Edits to an antibody Fv against a HypC/HybG/HupF family chaperone

Target, a hydrogenase formation chaperone from a Chloroflexota bacterium: MCLVLPSRVVALGDNQVEVELADGQRAVVDATLKPDLSVGDYVLVDRGIVVDSIAADEAQVILSMYREIGELLEAEDARA

Starting Fv: VH: EVQLQESGTELVKPGASVKISCKASGYTFTKYEMHWVKQRPEQGLEWIGYINPRNGRTKYNEKFKVKATLTADQSSSTAYMQLNSLTSEDSAVYFCKRIYNIDNGLDYWGQGTTLTVSS VL: DIELTQSPSSLSASLGGKVTITCKASQDVQKLLGWYQHKPGKGPRLLIHYTSDLEPGIPSRFRGSGSGRDYSFSISNLEGGDIATYYCLQEDGLYTFGGGTKLEIK

Backbone model:
């Protein structure tokens, strides 16, 4: 499984969290493997399950690179 | 169902310490942060800090970092806040609260503990 | 430390009217901002979380919006039961309340 984009925890539940995905969509995901999440944490989600958490500064770097790649791909389409 | 029961109203002298309790029921105590909030009529609501009852991790508003100490006892499902070196500025209503829960869309507050610090 | 500047500090409005309250953060809070209603003798009540998500049982005449550092909250069709103090709360990393807005209805 390749790396997934970080998602941000926006609300907590008993065994699940609601996250905002990198594209801005919201999803409720299984958080049983990570019981100590807080609102504002960044997590990696695989097939509806939180599999890890990462530091906010690392998450912002990844998200910034993703946005930059998207801009470069958009520029490539314009040349074609 | 979910209840947060705080300790009773306290009248204390300046310079003393007090320990306010917040007993939780109706949910798994270790799964949610317990927050503490100070309320004064002229200053409104102020967030003091929270504790993760599972691992004891705390975060504090810088203003309260020296004033308040948060602890939790898993066996009694009770969170505690100790306030030290009391002054008249500490006279307030203190709430414990559990953060918003996506399972039913509610956050939960204790009934409040009125602390009066009198000379 | 994130600061929230809530405006105005007090309001007076008529039944059936509309009011708007603003909350400006000292830094981007990434929409992690909620709105609370607080009436004397009761604990505060969450109305809106994550900028605009209305809590179950809260009427749609309560609305929230905003992004970045700038957030708004409105109440339409004001009723007598809306007399309260309203607070914004940010949850990005730490927690900070705004200074509150006392609403009176004449």
């Amino acid at each position: 499984m390749c790396l997934v984009l970080p998602s941000r925890v926006v609300a907590l539940g008993d065994n699940q969290v609601e996250v905002e995905l990198a594209d801005g969509q919201r999803a409720v995901v299984d958080a049983t493997l990570k019981p100590d999440l807080s609102v504002g944490d960044y997590v990696l989600v695989d097939r509806g399950i939180v599999v890890d958490s990462i530091a906010a500064d690392e998450a912002q770097v990844i998200l910034s690179m993703y946005r930059e790649i998207g801009e470069l791909l958009e520029a490539e389409d314009a040349r074609a | 169902e979910v209840q947060l029961q705080e300790s009773g109203t306290e009248l204390v002298k300046p310079g003393a310490s007090v320990k306010i309790s917040c007993k939780a029921s109706g949910y798994t105590f270790t799964k949610y942060e317990m927050h503490w909030v100070k309320q004064r009529p002229e200053q409104g609501l102020e967030w003091i800090g929270y504790i993760n009852p599972r691992n004891g991790r705390t975060k504090y508003n810088e203003k309260f970092k020296v004033k308040a100490t948060l602890t939790a006892d898993q066996s009694s499902s009770t969170a505690y806040m100790q306030l030290n070196s009391l002054t008249s500025e500490d006279s307030a209503v203190y709430f414990c609260k559990r953060i918003y829960n996506i399972d039913n869309g509610l956050d939960y507050w204790g009934q409040g503990t009125t602390l009066t610090v009198s000379s | 430390d994130i600061e929230l500047t809530q405006s105005p500090s007090s309001l007076s409005a008529s039944l059936g009217g509309k009011v708007t309250i603003t909350c400006k953060a000292s830094q981007d809070v990434q929409k992690l901002l909620g709105w609370y209603q607080h009436k004397p003798g009761k604990g505060p009540r969450l109305l809106i979380h994550y900028t605009s998500d209305l809590e179950p049982g809260i009427p749609s005449r309560f609305r929230g919006s905003g992004s970045g550092r700038d957030y708004s909250f409105s109440i339409s069709n004001l009723e007598g039961g809306d007399i309260a103090t309203y607070y914004c709360l940010q949850e990005d990393g730490l927690y900070t309340f705004g200074g509150g807005t006392k609403l009176e209805i004449k």

Binder residues are marked HC (heavy chain) or LC (light chain), and unmarked residues belong to the target. Numbering is sequential along each chain, with no antibody scheme applied. Nothing was measured at the bench: structures and outcomes are all model predictions.

The site included a strand from R8 to L12, the G13-D14-N15 turn, the returning strand through E20, nearby R26, and a stretch from P35 to Y42. In the starting model, CDR-H1 and CDR-H3 gathered around the turn, and CDR-H2 faced P35 and D36. The light chain covered V10 and V39 and the charged residues R8, E20 and R26. Each trial was built on the current lead and compared with it.

Trial 1, HC R54->K in CDR-H2, ranked worse than the starting design. The arginine had rested against P35 and formed a salt bridge with D36, whereas the lysine only grazed P35. The hydrogen bond from HC N52 to D36 also disappeared. Lysine kept the charge, so arginine's reach and broad guanidinium group probably mattered in this setting.

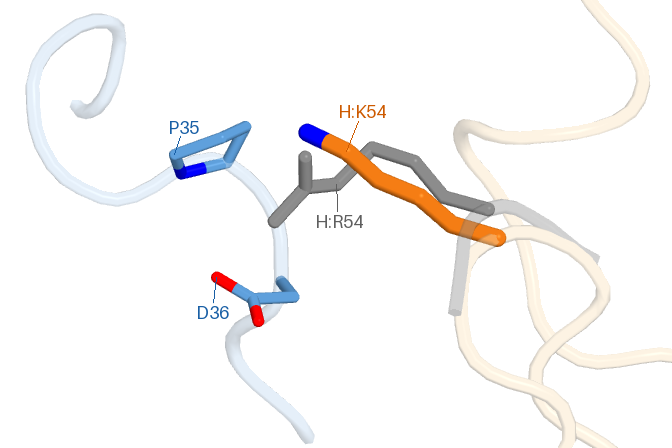
HC R54->K beside P35 and D36, with the old side chain in gray, the new one in orange and target residues in blue. In every panel, a dashed line is a polar contact in that particular model; the text goes by what most predictions agree on, which may be fewer bonds.

Trial 2 paired HC Y50->N in CDR-H2 with LC E91->T in CDR-L3, and predicted affinity was lower. HC position 50 lost its faint contact with S38, while LC position 91 stayed at the edge of V39, and LC Y50 settled against E20. These small shifts did not explain the loss or show which edit caused it.

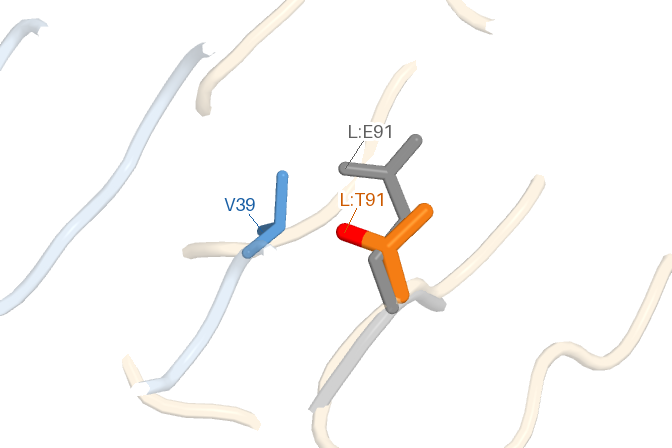
LC E91->T, shown with target V39.

Trial 3, LC L32->F in CDR-L1, gave a predicted gain and became the current lead. The leucine had lain against R8, V10 and V39, and the larger ring also reached V9 and G40. R8 changed partners, giving up contacts with LC Q30 and LC Y50 and forming a salt bridge with LC D92. The gain may have come from wider coverage of this largely nonpolar patch, from the new charge pair, or from both.

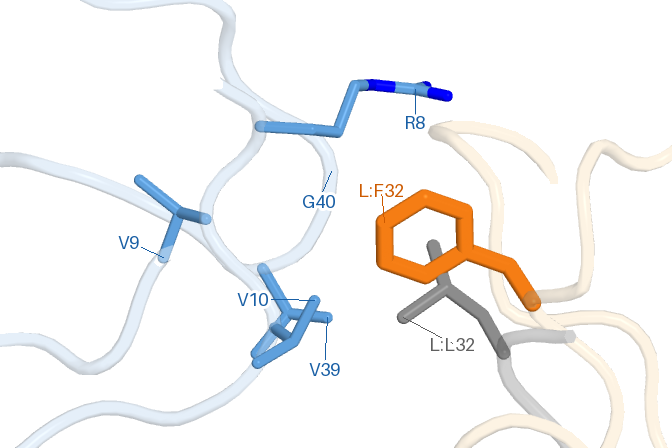
LC L32->F among target R8, V9, V10, V39 and G40.

Trial 4 made HC Y32->V in CDR-H1 and produced a much poorer predicted binder. The tyrosine had covered L12 and G13 while hydrogen bonding to both the backbone and side chain of D14. Valine, short and without a hydroxyl, held no lasting contact. New contacts from HC N101 to G13 and HC D103 to Q16 apparently could not replace that hold on the turn.

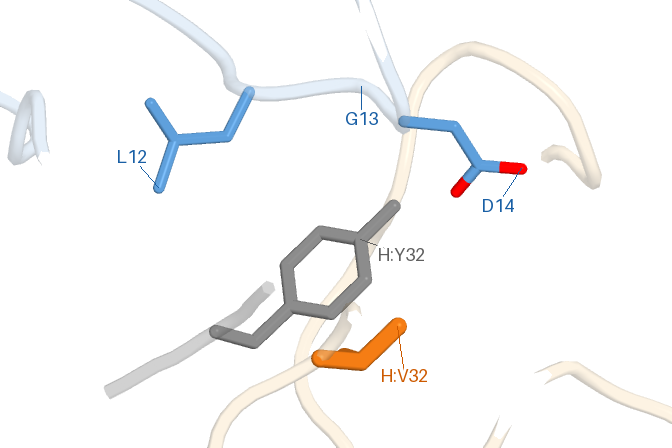
HC Y32->V with target L12, G13 and D14.

In trial 5, LC D92->R in CDR-L3 brought a large predicted loss. The salt bridge to R8 was gone, and the new arginine found no stable partner on the target. R8 returned to its hydrogen bonds with LC Q30 and LC Y50, and LC F32 slipped off V9. Replacing a partner of R8 with a residue of like charge was the likely cause.

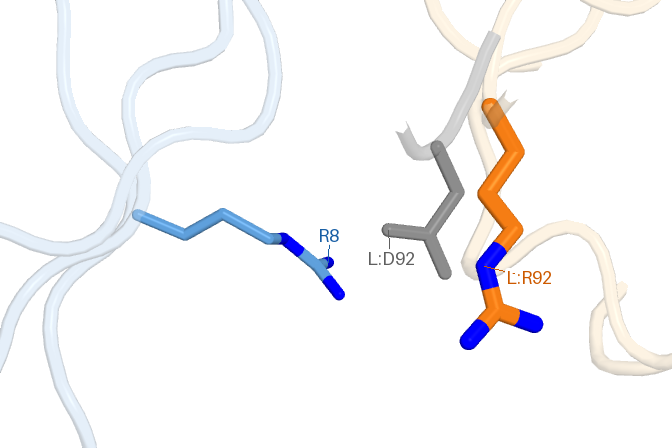
LC D92->R and target R8.

Trial 6, HC D103->E in CDR-H3, ranked better, and the edit joined LC F32 in the current lead. Both acids hydrogen bonded to the D14 backbone, and both sat near its negative side chain. Glutamate, longer by a methylene, also lay against G13 and D14. That closer fit to the turn plausibly supplied the gain, even though the like charges remained close.

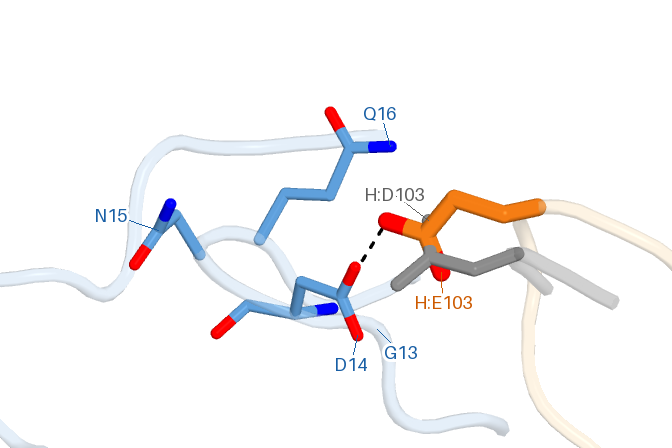
HC D103->E beside target G13, D14, N15 and Q16.

Trial 7 combined LC H49->L in the framework with LC D53->N in CDR-L2; by the model, the design was far less likely to bind. The histidine's light contact with V10 and A11 vanished, and the neutral asparagine could not keep the salt bridge to R26. The bridge from LC K31 to E20 went too. Loss of charge pairing seemed the likeliest explanation, though neither edit was tried alone.

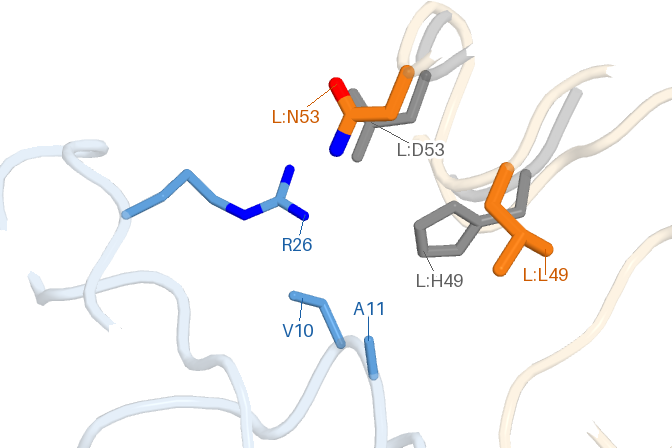
LC D53->N and LC H49->L with target V10, A11 and R26.

Trial 8, HC R54->N together with HC E103->R, lowered predicted affinity. The asparagine touched D36 and hydrogen bonded to it, replacing a salt bridge and the contact with P35. HC R103 might have been expected to pair with D14, but it only brushed that residue and lacked glutamate's backbone hydrogen bond. Either edit could have contributed, and opposite charges alone did not produce a salt bridge.

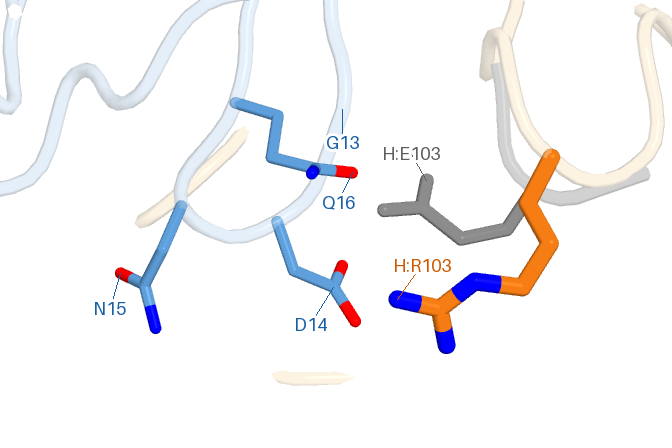
HC E103->R near target residues G13 through Q16.

Trial 9 placed HC Y100->I and HC E103->K in CDR-H3 and ranked far worse. The tyrosine had leaned on A11, whereas isoleucine scarcely reached L12. Lysine gave up glutamate's contacts with G13 and D14 for a glancing one with Q16. Across the interface, LC D92 lost its salt bridge to R8. Loosening both loop positions may have shifted the whole Fv, but their shares could not be separated.

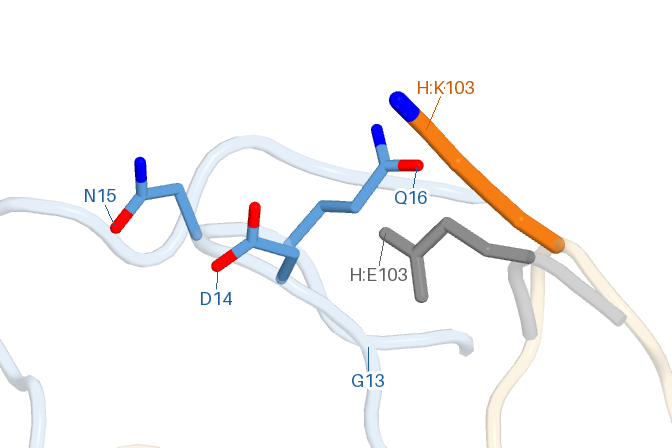
HC E103->K with target G13, D14, N15 and Q16.

With HC I102->V in CDR-H3, trial 10 had much lower predicted affinity. Isoleucine had spanned both sides of the turn, touching A11, L12, G13, Q16, V17 and E18. Valine kept the backbone hydrogen bond with L12 and picked up V28, but lost A11, V17 and E18. The cost of removing a single carbon suggested that this spot needed closely fitted hydrophobic bulk as well as backbone pairing.

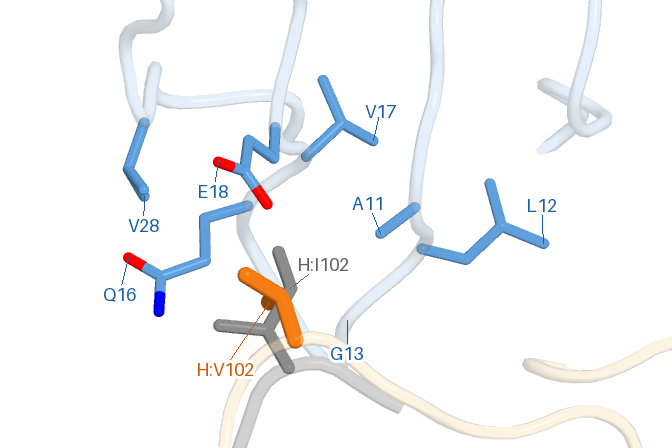
HC I102->V among target A11, L12, G13, Q16, V17, E18 and V28.

Trial 11 joined HC N52->K in CDR-H2 with LC D92->N and yielded a better predicted binder. Both edits were carried into the current lead. Where HC N52 had simply hydrogen bonded to D36, lysine lay along it, formed a salt bridge, and hydrogen bonded to its backbone and to S38. LC N92 held R8 through a hydrogen bond in place of the salt bridge. The lysine's fit to the acidic loop was a plausible source of the gain, though no trial isolated it.

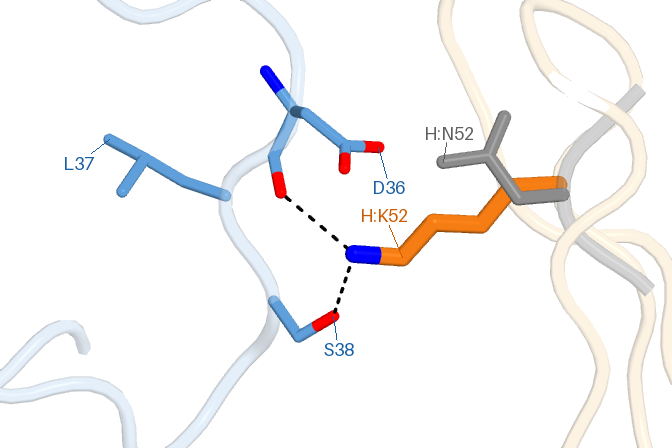
HC N52->K beside target D36, L37 and S38.

Trial 12, the reversion LC F32->L, left predicted affinity about unchanged, and the current lead kept phenylalanine. Leucine gave up V9 and G40 but touched V10, while LC Q30 moved against R8. The ring's advantage in trial 3 therefore seemed to depend on its surroundings, possibly on the salt bridge from LC D92, which was no longer present.

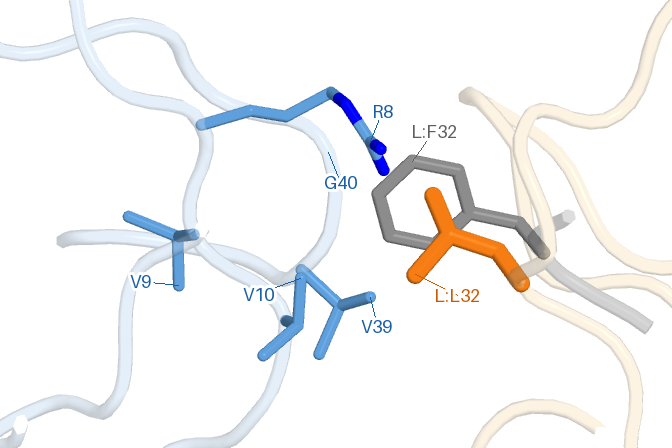
LC F32->L with target R8, V9, V10, V39 and G40.

Trial 13 made LC Q30->L and LC F32->N in CDR-L1, for a large predicted loss. Leucine still touched R8 and made a backbone hydrogen bond with it, but lost glutamine's bond to Y42. Asparagine only skimmed the patch the ring had covered, and LC K31 lost its bridge to E20. A small polar side chain probably suited the target's valines poorly, although the edit at LC position 30 may have shared the cost.

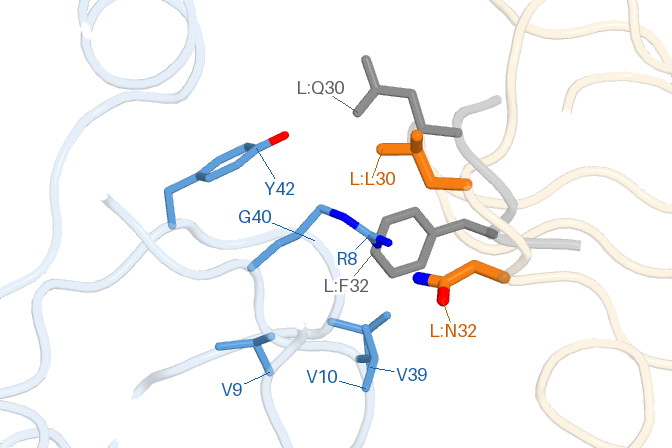
LC F32->N and LC Q30->L with target R8, V9, V10, V39, G40 and Y42.

Trial 14, HC Y32->I with LC Y50->R in CDR-L2, ranked far worse. Isoleucine lost the hydrogen bonds to D14 and hardly met L12 or G13. LC Y50 had lain across V10, E20 and R26 and hydrogen bonded to E20. Arginine kept V10 and formed a salt bridge with E20, but LC K31 lost its own, and the new charge sat close to R26. Both that repulsion and the looser hold on the turn may have counted.

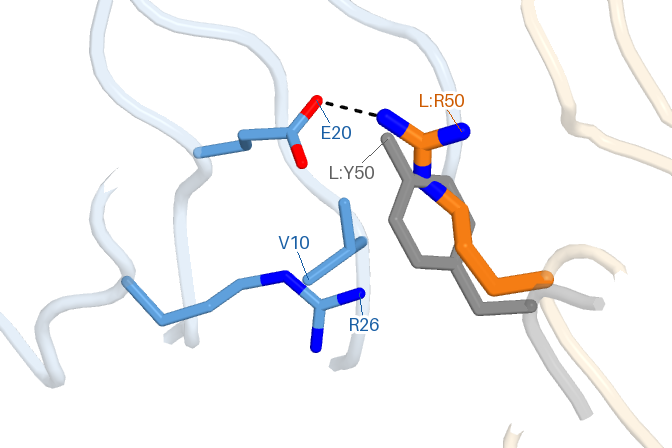
LC Y50->R among target V10, E20 and R26.

In trial 15, HC L106->T in CDR-H3 gave neither a clear predicted gain nor a loss and was not kept. Neither side chain made sustained contact with the target, which probably explained the tolerance. An added hydrogen bond from HC Y32 to the G13 backbone made no evident difference.

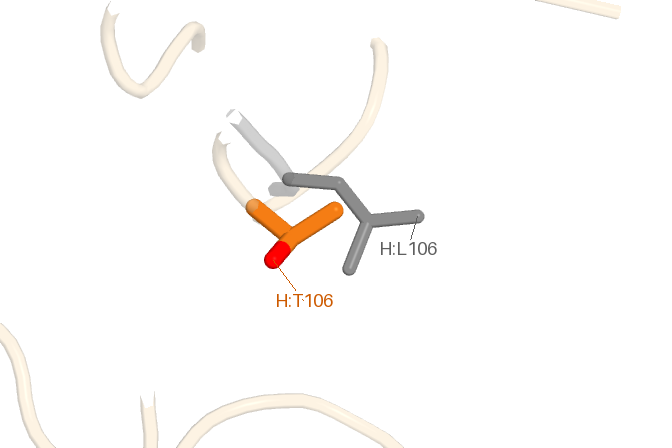
HC L106->T, with no target residue near enough to draw.

Trial 16 combined HC Y32->A with LC Y50->I, and the model made the design less likely to bind. Alanine lost the tyrosine's contacts at the turn, and isoleucine kept V10 but left E20 and R26. New hydrogen bonds from HC N101 to D14 and HC Y50 to S38 may have softened the effect, though the contacts did not settle why this loss was smaller than in trial 4.

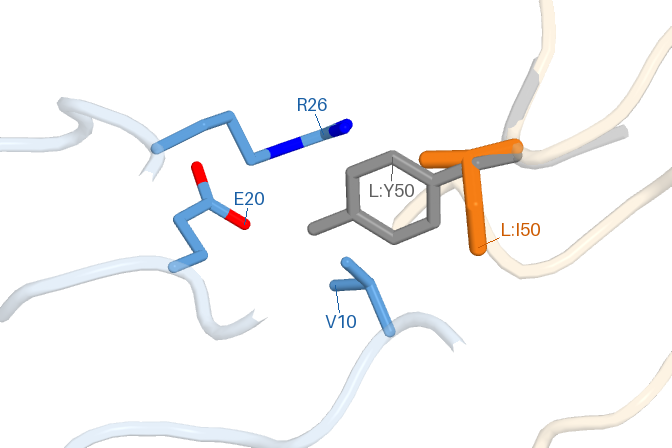
LC Y50->I with target V10, E20 and R26.

Trial 17, HC R54->W, ranked about level with the current lead and was not adopted. In this background the arginine rested on P35 without a salt bridge, and tryptophan exchanged that for contact and a hydrogen bond with D36. With HC K52 now paired to D36, position 54 may have mattered less than it did in trial 1.

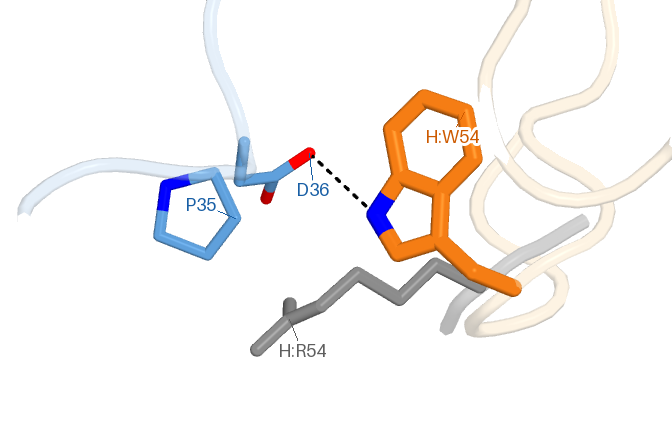
HC R54->W beside target P35 and D36.

The best design overall was the lead from trial 11: VH: EVQLQESGTELVKPGASVKISCKASGYTFTKYEMHWVKQRPEQGLEWIGYIKPRNGRTKYNEKFKVKATLTADQSSSTAYMQLNSLTSEDSAVYFCKRIYNIENGLDYWGQGTTLTVSS VL: DIELTQSPSSLSASLGGKVTITCKASQDVQKFLGWYQHKPGKGPRLLIHYTSDLEPGIPSRFRGSGSGRDYSFSISNLEGGDIATYYCLQENGLYTFGGGTKLEIK

It carried HC N52->K, HC D103->E, LC L32->F and LC D92->N. It ranked far better than the start, although confidence in its predicted interface was only moderate.

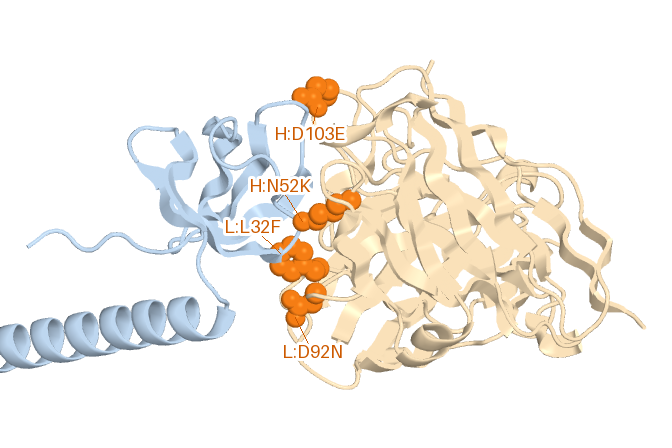
The whole final complex, with the target in pale blue, the binder in pale orange and side chains that differ from the start as orange spheres.

The predictions favored a close fit around the target's G13-D14 turn: tyrosine at HC 32 for packing and hydrogen bonds, isoleucine at HC 102 to span the flanking strands, and glutamate over aspartate at HC 103. At D36 they favored positive, hydrogen-bonding partners, supplied in the best design by HC K52 and HC R57 with help from neutral HC N55. On the light chain, the favored designs had phenylalanine or leucine at LC 32 over V39, and an acidic or neutral polar partner for R8 at LC 92. They also kept LC Y50 across V10, E20 and R26, with LC K31 paired to E20 and LC D53 to R26, though the evidence there came from combined edits.

The predictions argued against shrinking HC Y32 or HC I102 and against arginine at LC 92. Less directly, paired edits argued against a positive charge at HC 103 or LC 50 and a small polar residue at LC 32. HC 106 tolerated threonine and, once HC K52 was present, HC 54 tolerated tryptophan, with no predicted gain from either.